# Editing an antibody Fv against a bacterial SH3b domain-containing protein

The Fv covered a mixed surface on its target, a bacterial SH3b domain-containing protein, where strands and loops placed acidic and basic side chains among hydrophobic ones. All structures and binding effects described here were computed, not measured.

Target sequence: MSRTIAASMLAICLAVPSLARAEADGPDSWAVTGVAGNDVLNIRAQPNATARIVGVIPPDGRDLANLGCTGIPSFAQWEQMSERARRAAGANRWCRIRYRDTEGWVRGKFLAEGS

Starting Fv: VH: EVQLQQSGAELVKPGASVKLSCTASGFTITSIAMHWVKQRPEQGLEWIGRIYPKDGFTKYDPKFQGKATITADTSSNTAYLQLSSLTSEDTAVYYCARLQVKYYWGQGTTLTVSS VL: DIVLTQSQKFMSTSVGDRVSVTCKASQNIYTMLAWYQQKPGQSPKALIYSATNRQSGVPDRFTGSGSGTDFTLTISNVQSEDLAEYFCQQSYDFPYTFGGGTKLEIK

Folding the sequences together gives this model.
Amino acid sequence: MSRTIAASMLAICLAVPSLARAEADGPDSWAVTGVAGNDVLNIRAQPNATARIVGVIPPDGRDLANLGCTGIPSFAQWEQMSERARRAAGANRWCRIRYRDTEGWVRGKFLAEGS
Amino acid sequence: EVQLQQSGAELVKPGASVKLSCTASGFTITSIAMHWVKQRPEQGLEWIGRIYPKDGFTKYDPKFQGKATITADTSSNTAYLQLSSLTSEDTAVYYCARLQVKYYWGQGTTLTVSS
Amino acid sequence: DIVLTQSQKFMSTSVGDRVSVTCKASQNIYTMLAWYQQKPGQSPKALIYSATNRQSGVPDRFTGSGSGTDFTLTISNVQSEDLAEYFCQQSYDFPYTFGGGTKLEIK
């Protein structure tokens, strides 16, 4: 990464202890995860699996803007949750994202913290 | 500490153009959208539009199409709002904002359009 | 455009009370609603995002509830510094829109 001062500050933050922690509200952007190399991640018009597809994201897609998710636990609740509970909550929610010129909803299980 | 620092108050004549600036510190504007919002006492808060600085894509409220132009300079971590063909209706406080997790607002820039 | 209606323009309360500010959307916006506080002479400050999530640094006496079309910001144990105007804002569809505001006065 060839970022200037902001990248250096982010790198310092990433040097904090090895626990990779997703905040309850998630990162600034996501990357796609859990999508087979010959498949795509659908972007839906509404937060459900039967909603109209408005776009697609390749399996190695990144820079998905985090526009907010359904069902986010409060910060206090999230801090007291086990790692298993945090993963389950993250996987089951629907998140509004923007990928290039398309905005819509994807299932949280297909989102990981971007690089 | 996260901060959105806006340019100073402007007093301009009708028919002129003005360019307002908003410089971010504590985060990189390429990771999120930068929004502009107009506030007048009688009309409340009005969303003008946004830019994703990484790819330059913009979105505007139709009421501001042709009036407002939003740009960004990633090297200076700064977003801009240009307002053209100014009239007394453009007299307002203008805010830049990050309107996604985590949410931040600039201090506002007062624009006065007076003959 | 999605219209957000805050039916009470003014509310008066006392320190220690519990008050609720309401916001009604003209269509289903799911949980894509934020609450802002704006004190006189200051810029807006985010309190709640995604309808129910408190932003870091916001006192826990502020809670958001609701989904769909009906949303509530509740302030428990009101403090004198809560004198402000409160706005809802939807981010479900463009253009983003704001409620008209509710001015909270402390007796």

Numbering is sequential along each chain. Binder residues are marked HC (heavy chain) or LC (light chain), and unmarked residues belong to the target. Each mutant was built on the working design, the best obtained up to that point.

## HC I32->V + LC T31->D

HC I32 packed on target D28, while LC T31 grazed C69 and T70. Following these edits, the target was predicted to be bound worse than by the starting design. No reliable pose emerged, so contacts could not explain the loss, and the starting design was kept.

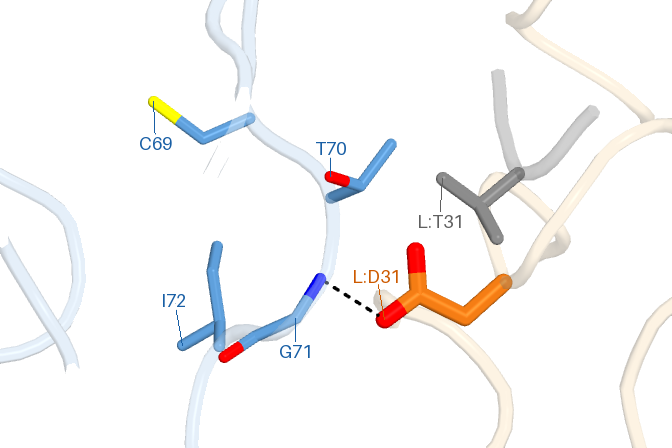
LC T31->D beside target C69, T70, G71 and I72, with the old side chain gray, the new one orange and target residues blue. Dashes in these pictures mark polar contacts in a single prediction; only those that persist from model to model count as bonds in the text.

## HC Y52->F + HC F57->D + LC Y92->F

HC Y52 lay against target A65 and R98, and HC F57 against R100 and D101. LC Y92 packed on W105 and hydrogen-bonded to R96 through its own backbone. Given these edits, the mutant was expected to fall short of the working design in binding. Its pose was uncertain. Replacing a ring with an acid near D101 may have hurt, though no edit was isolated.

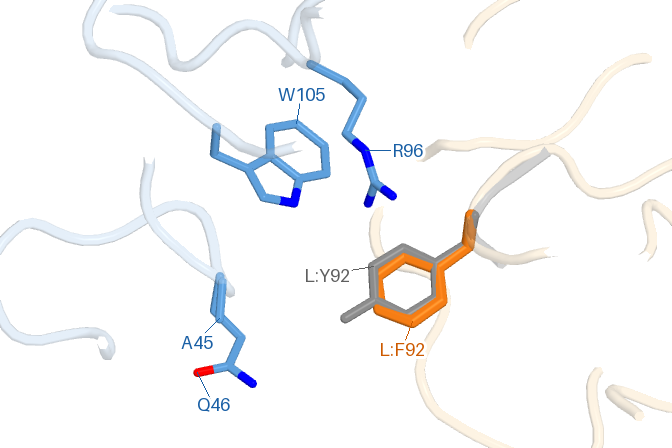
LC Y92->F laid onto the earlier design's pose, near target Q46, R96 and W105.

## HC I32->V + HC Y52->F

These edits shortened the side chain on target D28 and removed the hydroxyl from the ring on A65 and R98. Against the working design, the pair was predicted to make a better binder, and both were carried forward.

HC F52 packed on L67 and R98. HC V32 only brushed D28, but HC S31 now packed there. HC F57 moved from R100 and D101 to R98, and LC M32 left R96. A less polar ring may have suited the leucine, although the credit could not be divided.

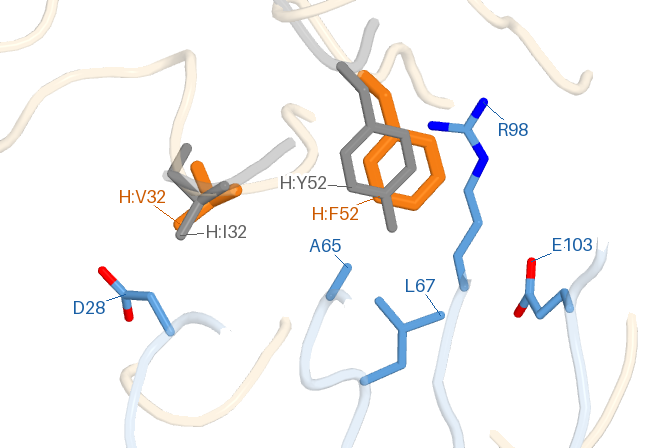
HC I32->V + HC Y52->F with target D28, A65, L67 and R98.

## LC F94->W

LC F94, in the third light-chain loop, packed on target E103. The tryptophan mutant was predicted to bind more avidly than the working design, and replaced it.

The larger ring hardly reached E103, but packing appeared elsewhere: HC V32 on D28, HC F52 on A65 and LC M32 on C69. The benefit may have come indirectly, from how the Fv was seated.

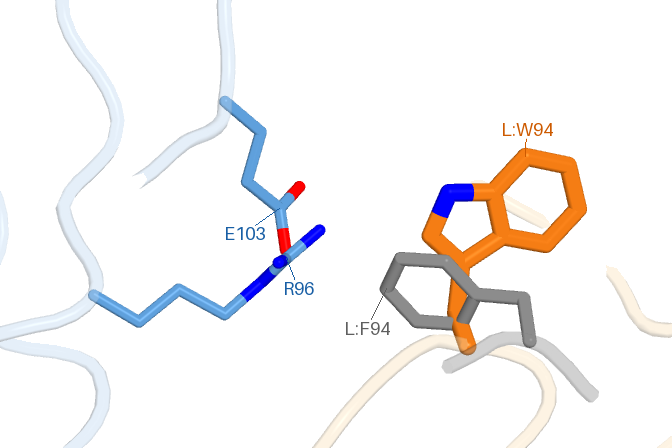
LC F94->W near target R96 and E103.

## HC F57->P

HC F57 rested on target R98. Following the edit to proline, predicted binding was weaker than that of the working design. The proline made only glancing contact with R98, and the pose changed. An aromatic face can lie along an arginine, and proline probably lost that support while also constraining the loop.

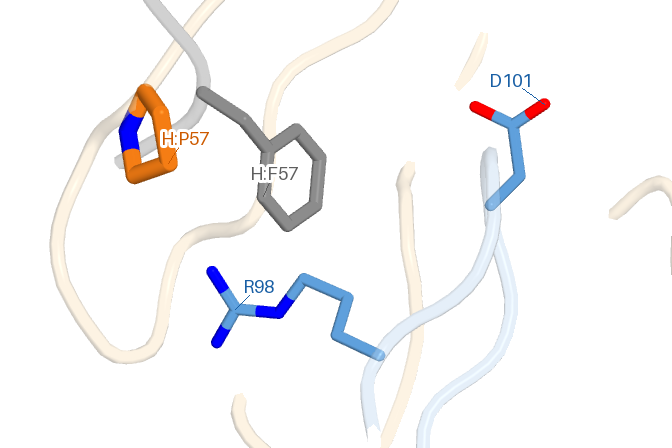
HC F57->P beside target R98 and D101.

## HC Q100->N

HC Q100, in the third heavy-chain loop, packed on target L67. Given an amide one carbon shorter, the mutant was expected to surpass the working design in binding, and the edit was kept.

HC N100 retained the packing and added a hydrogen bond to the L67 backbone. The shorter reach apparently placed the amide where this strand offered a partner.

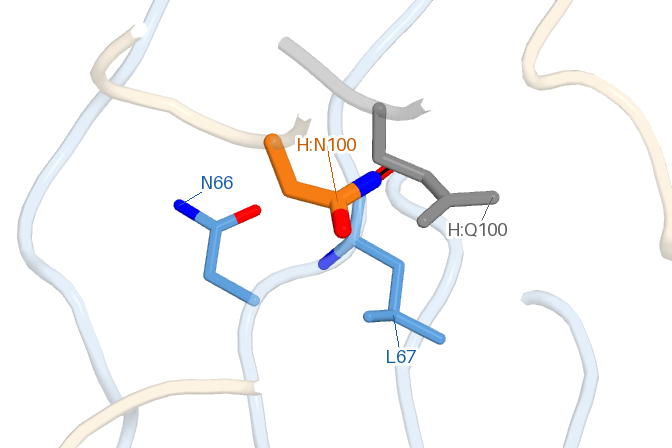
HC Q100->N with target N66 and L67.

## LC S56->A

LC S56 had no lasting contact with the target. Against the working design, alanine was predicted to leave binding about unchanged, and it was not adopted. It found no steady partner either, consistent with a position outside the interface.

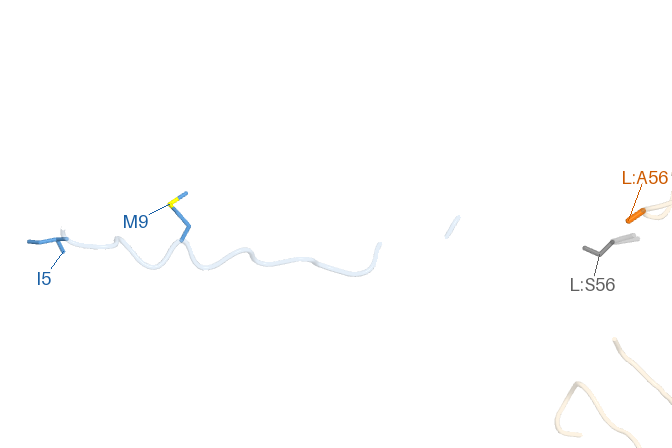
LC S56->A shown with target I5 and M9.

## HC F52->S + HC V101->L + LC N53->S

HC F52 covered target A65, L67 and R98, HC V101 packed on D25 and N66, and LC N53 skimmed I72. This mutant was computed to bind far less avidly than the working design. It gave no dependable pose. Losing the ring that spanned three target residues was a plausible cause, but the other edits may have contributed.

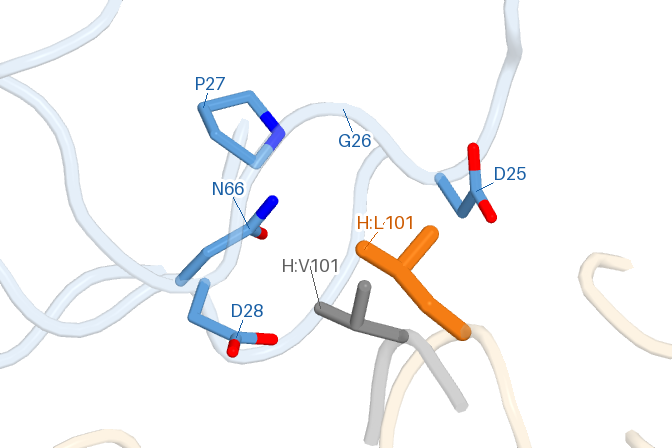
HC V101->L laid onto the earlier design's pose, near target D25, D28 and N66.

## LC Y92->D

LC Y92 packed on target P47 and W105, with its backbone bonded to R96. Following the edit to aspartate, the target was predicted to be bound about as well as by the working design, which stayed in place.

The ring contacts disappeared and LC D93 stopped packing on R96, while HC K54 gained packing on D63. The backbone hydrogen bond survived, suggesting that it mattered more than the ring.

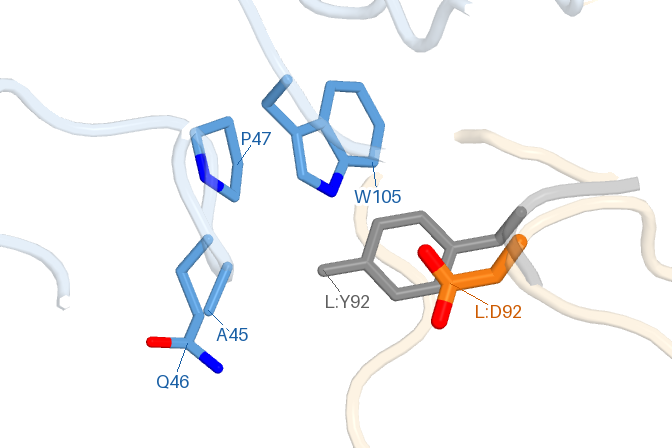
LC Y92->D near target Q46, P47 and W105.

## HC F57->K + LC Y92->F

HC F57 lay on target R98 and D101, and LC Y92 still contacted P47, W105 and R96. Given both edits, the mutant was expected to bind less well than the working design.

HC K57 packed on R98 and formed a salt bridge with D101, while LC F92 kept W105 and the backbone bond but lost P47. Two like-charge pairs appeared, HC R50 near target R98 and HC D55 near D101. These may have outweighed the new bridge in an already highly charged patch.

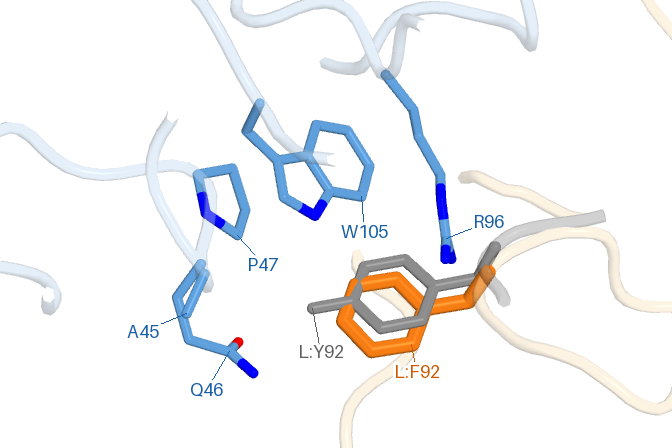
LC Y92->F, one of the two edits, with target P47, R96 and W105.

## HC A33->P + LC T31->D + LC T52->N

HC A33 and LC T52 had no steady target contacts, and LC T31 lightly touched C69, T70 and G71. Against the working design, the three edits were predicted to improve binding, and all were carried forward.

HC P33 packed on L67. LC D31 packed on T70 and hydrogen-bonded to the G71 backbone. LC N52 just reached I72 and S74, while its neighbor LC N53 gained a bond to the F75 backbone. Engaging this stretch of main chain probably helped, though no edit was tested alone. LC T31->D had also been in the first mutant, so its value may have depended on the surrounding edits.

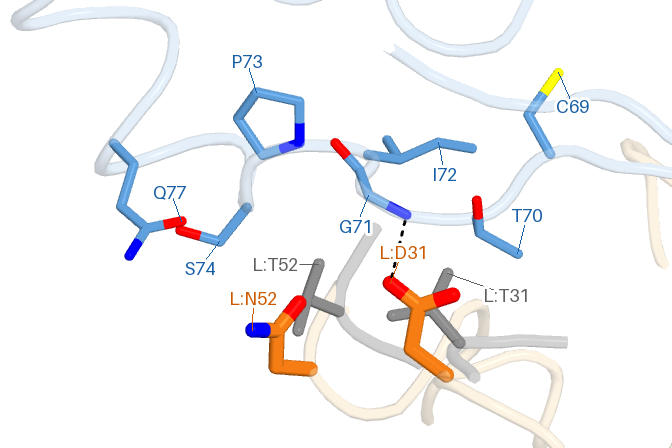
LC T31->D + LC T52->N along target T70, G71, I72 and S74.

## HC D55->L

HC D55 formed a salt bridge with target R98. The leucine mutant was predicted to bind less avidly than the working design.

HC L55 merely grazed R100, and HC R50 came close to the like-charged target R98. New interactions of HC K102 with D28 and LC W94 with E103 did not compensate. The missing negative charge was the likely cause.

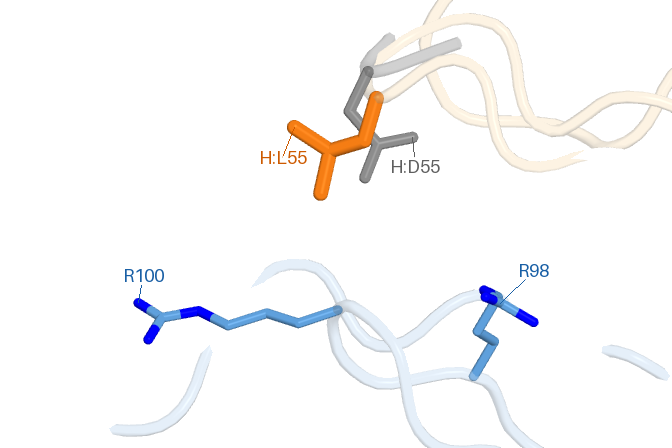
HC D55->L near target R98 and R100.

## LC Y92->F

LC Y92, still on target P47 and W105 and backbone-bonded to R96, was now changed alone. Following removal of its hydroxyl, predicted binding roughly matched the working design, so tyrosine stayed.

All three contacts persisted. Although the background had changed, this pointed toward the HC F57 edits as the trouble in both earlier mutants containing LC F92.

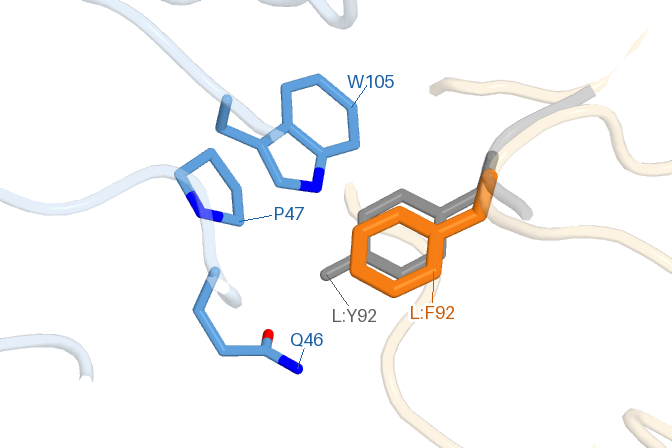
LC Y92->F with target Q46, P47 and W105.

## HC D55->Q

Here the aspartate paired with target R98 became a neutral amide. Given this edit, the mutant was expected to trail the working design in binding.

HC Q55 held no steady contact, and gains at D28 and E103 again failed to make up the loss. With both leucine and glutamine falling short, the position appeared to need charge rather than polarity alone.

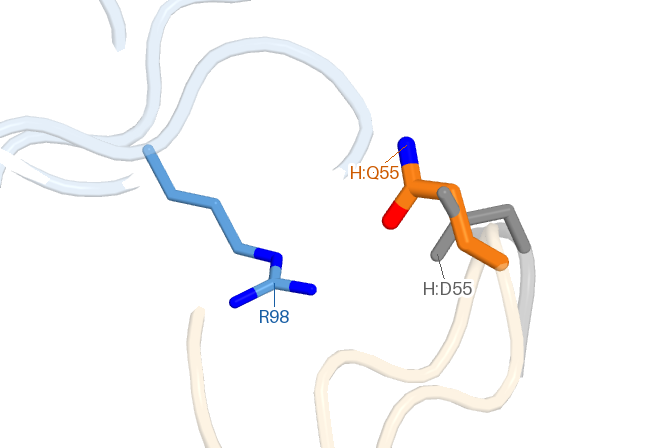
HC D55->Q beside target R98.

## LC N52->L

LC N52 lightly touched target I72 and S74. Against the working design, leucine was predicted to give an essentially unchanged binder, and it was not adopted.

LC L52 only brushed S74, and HC P33 lost its packing on L67. Neither that packing nor the amide seemed essential.

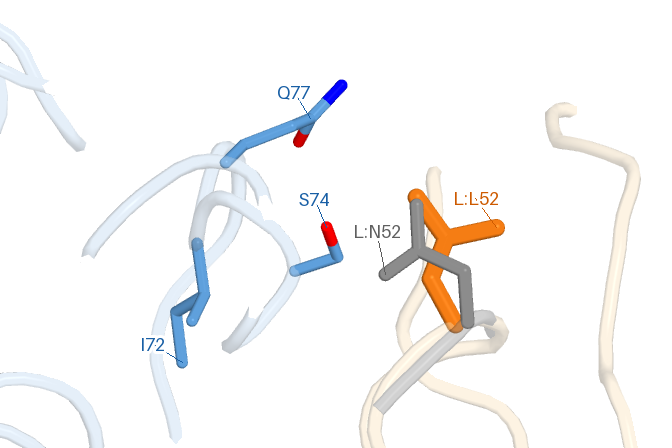
LC N52->L near target I72, S74 and Q77.

## The final design and what the target favors

The best design carried HC I32->V + HC A33->P + HC Y52->F + HC Q100->N + LC T31->D + LC T52->N + LC F94->W. It was predicted to bind far better than the starting Fv, with a confidently modelled interface.

Final Fv: VH: EVQLQQSGAELVKPGASVKLSCTASGFTITSVPMHWVKQRPEQGLEWIGRIFPKDGFTKYDPKFQGKATITADTSSNTAYLQLSSLTSEDTAVYYCARLNVKYYWGQGTTLTVSS VL: DIVLTQSQKFMSTSVGDRVSVTCKASQNIYDMLAWYQQKPGQSPKALIYSANNRQSGVPDRFTGSGSGTDFTLTISNVQSEDLAEYFCQQSYDWPYTFGGGTKLEIK

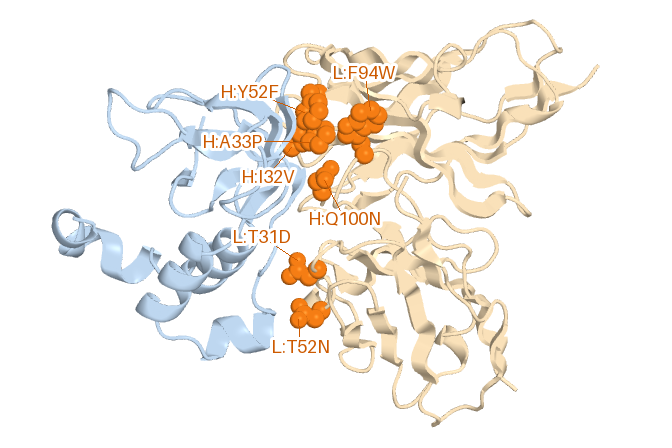
The whole final complex, with the target pale blue, the binder pale orange and side chains that differ from the start as orange spheres.

The predictions favored aromatic rings and an acid around target R98: HC F52, which also covered A65 and L67, HC F57 and HC D55. They also favored short polar side chains that reached the target's backbone, most clearly HC N100 at L67, and less separably LC D31 at G71 and LC N53 at F75. Tryptophan was preferred at LC 94 despite little direct contact.

Salt bridges from HC R50 to E103, HC K54 to D63 and HC R98 to D28 supported the final model, as did LC M32 on W105 and LC Y49 on D25, but these binder residues were never varied. LC 92 tolerated phenylalanine or aspartate with its backbone bond intact, and LC 52 and LC 56 were indifferent to the swaps tried.

The predictions argued against neutralizing HC D55, replacing the rings at HC 52 or HC 57 with non-aromatic side chains, and crowding like charges around target R98.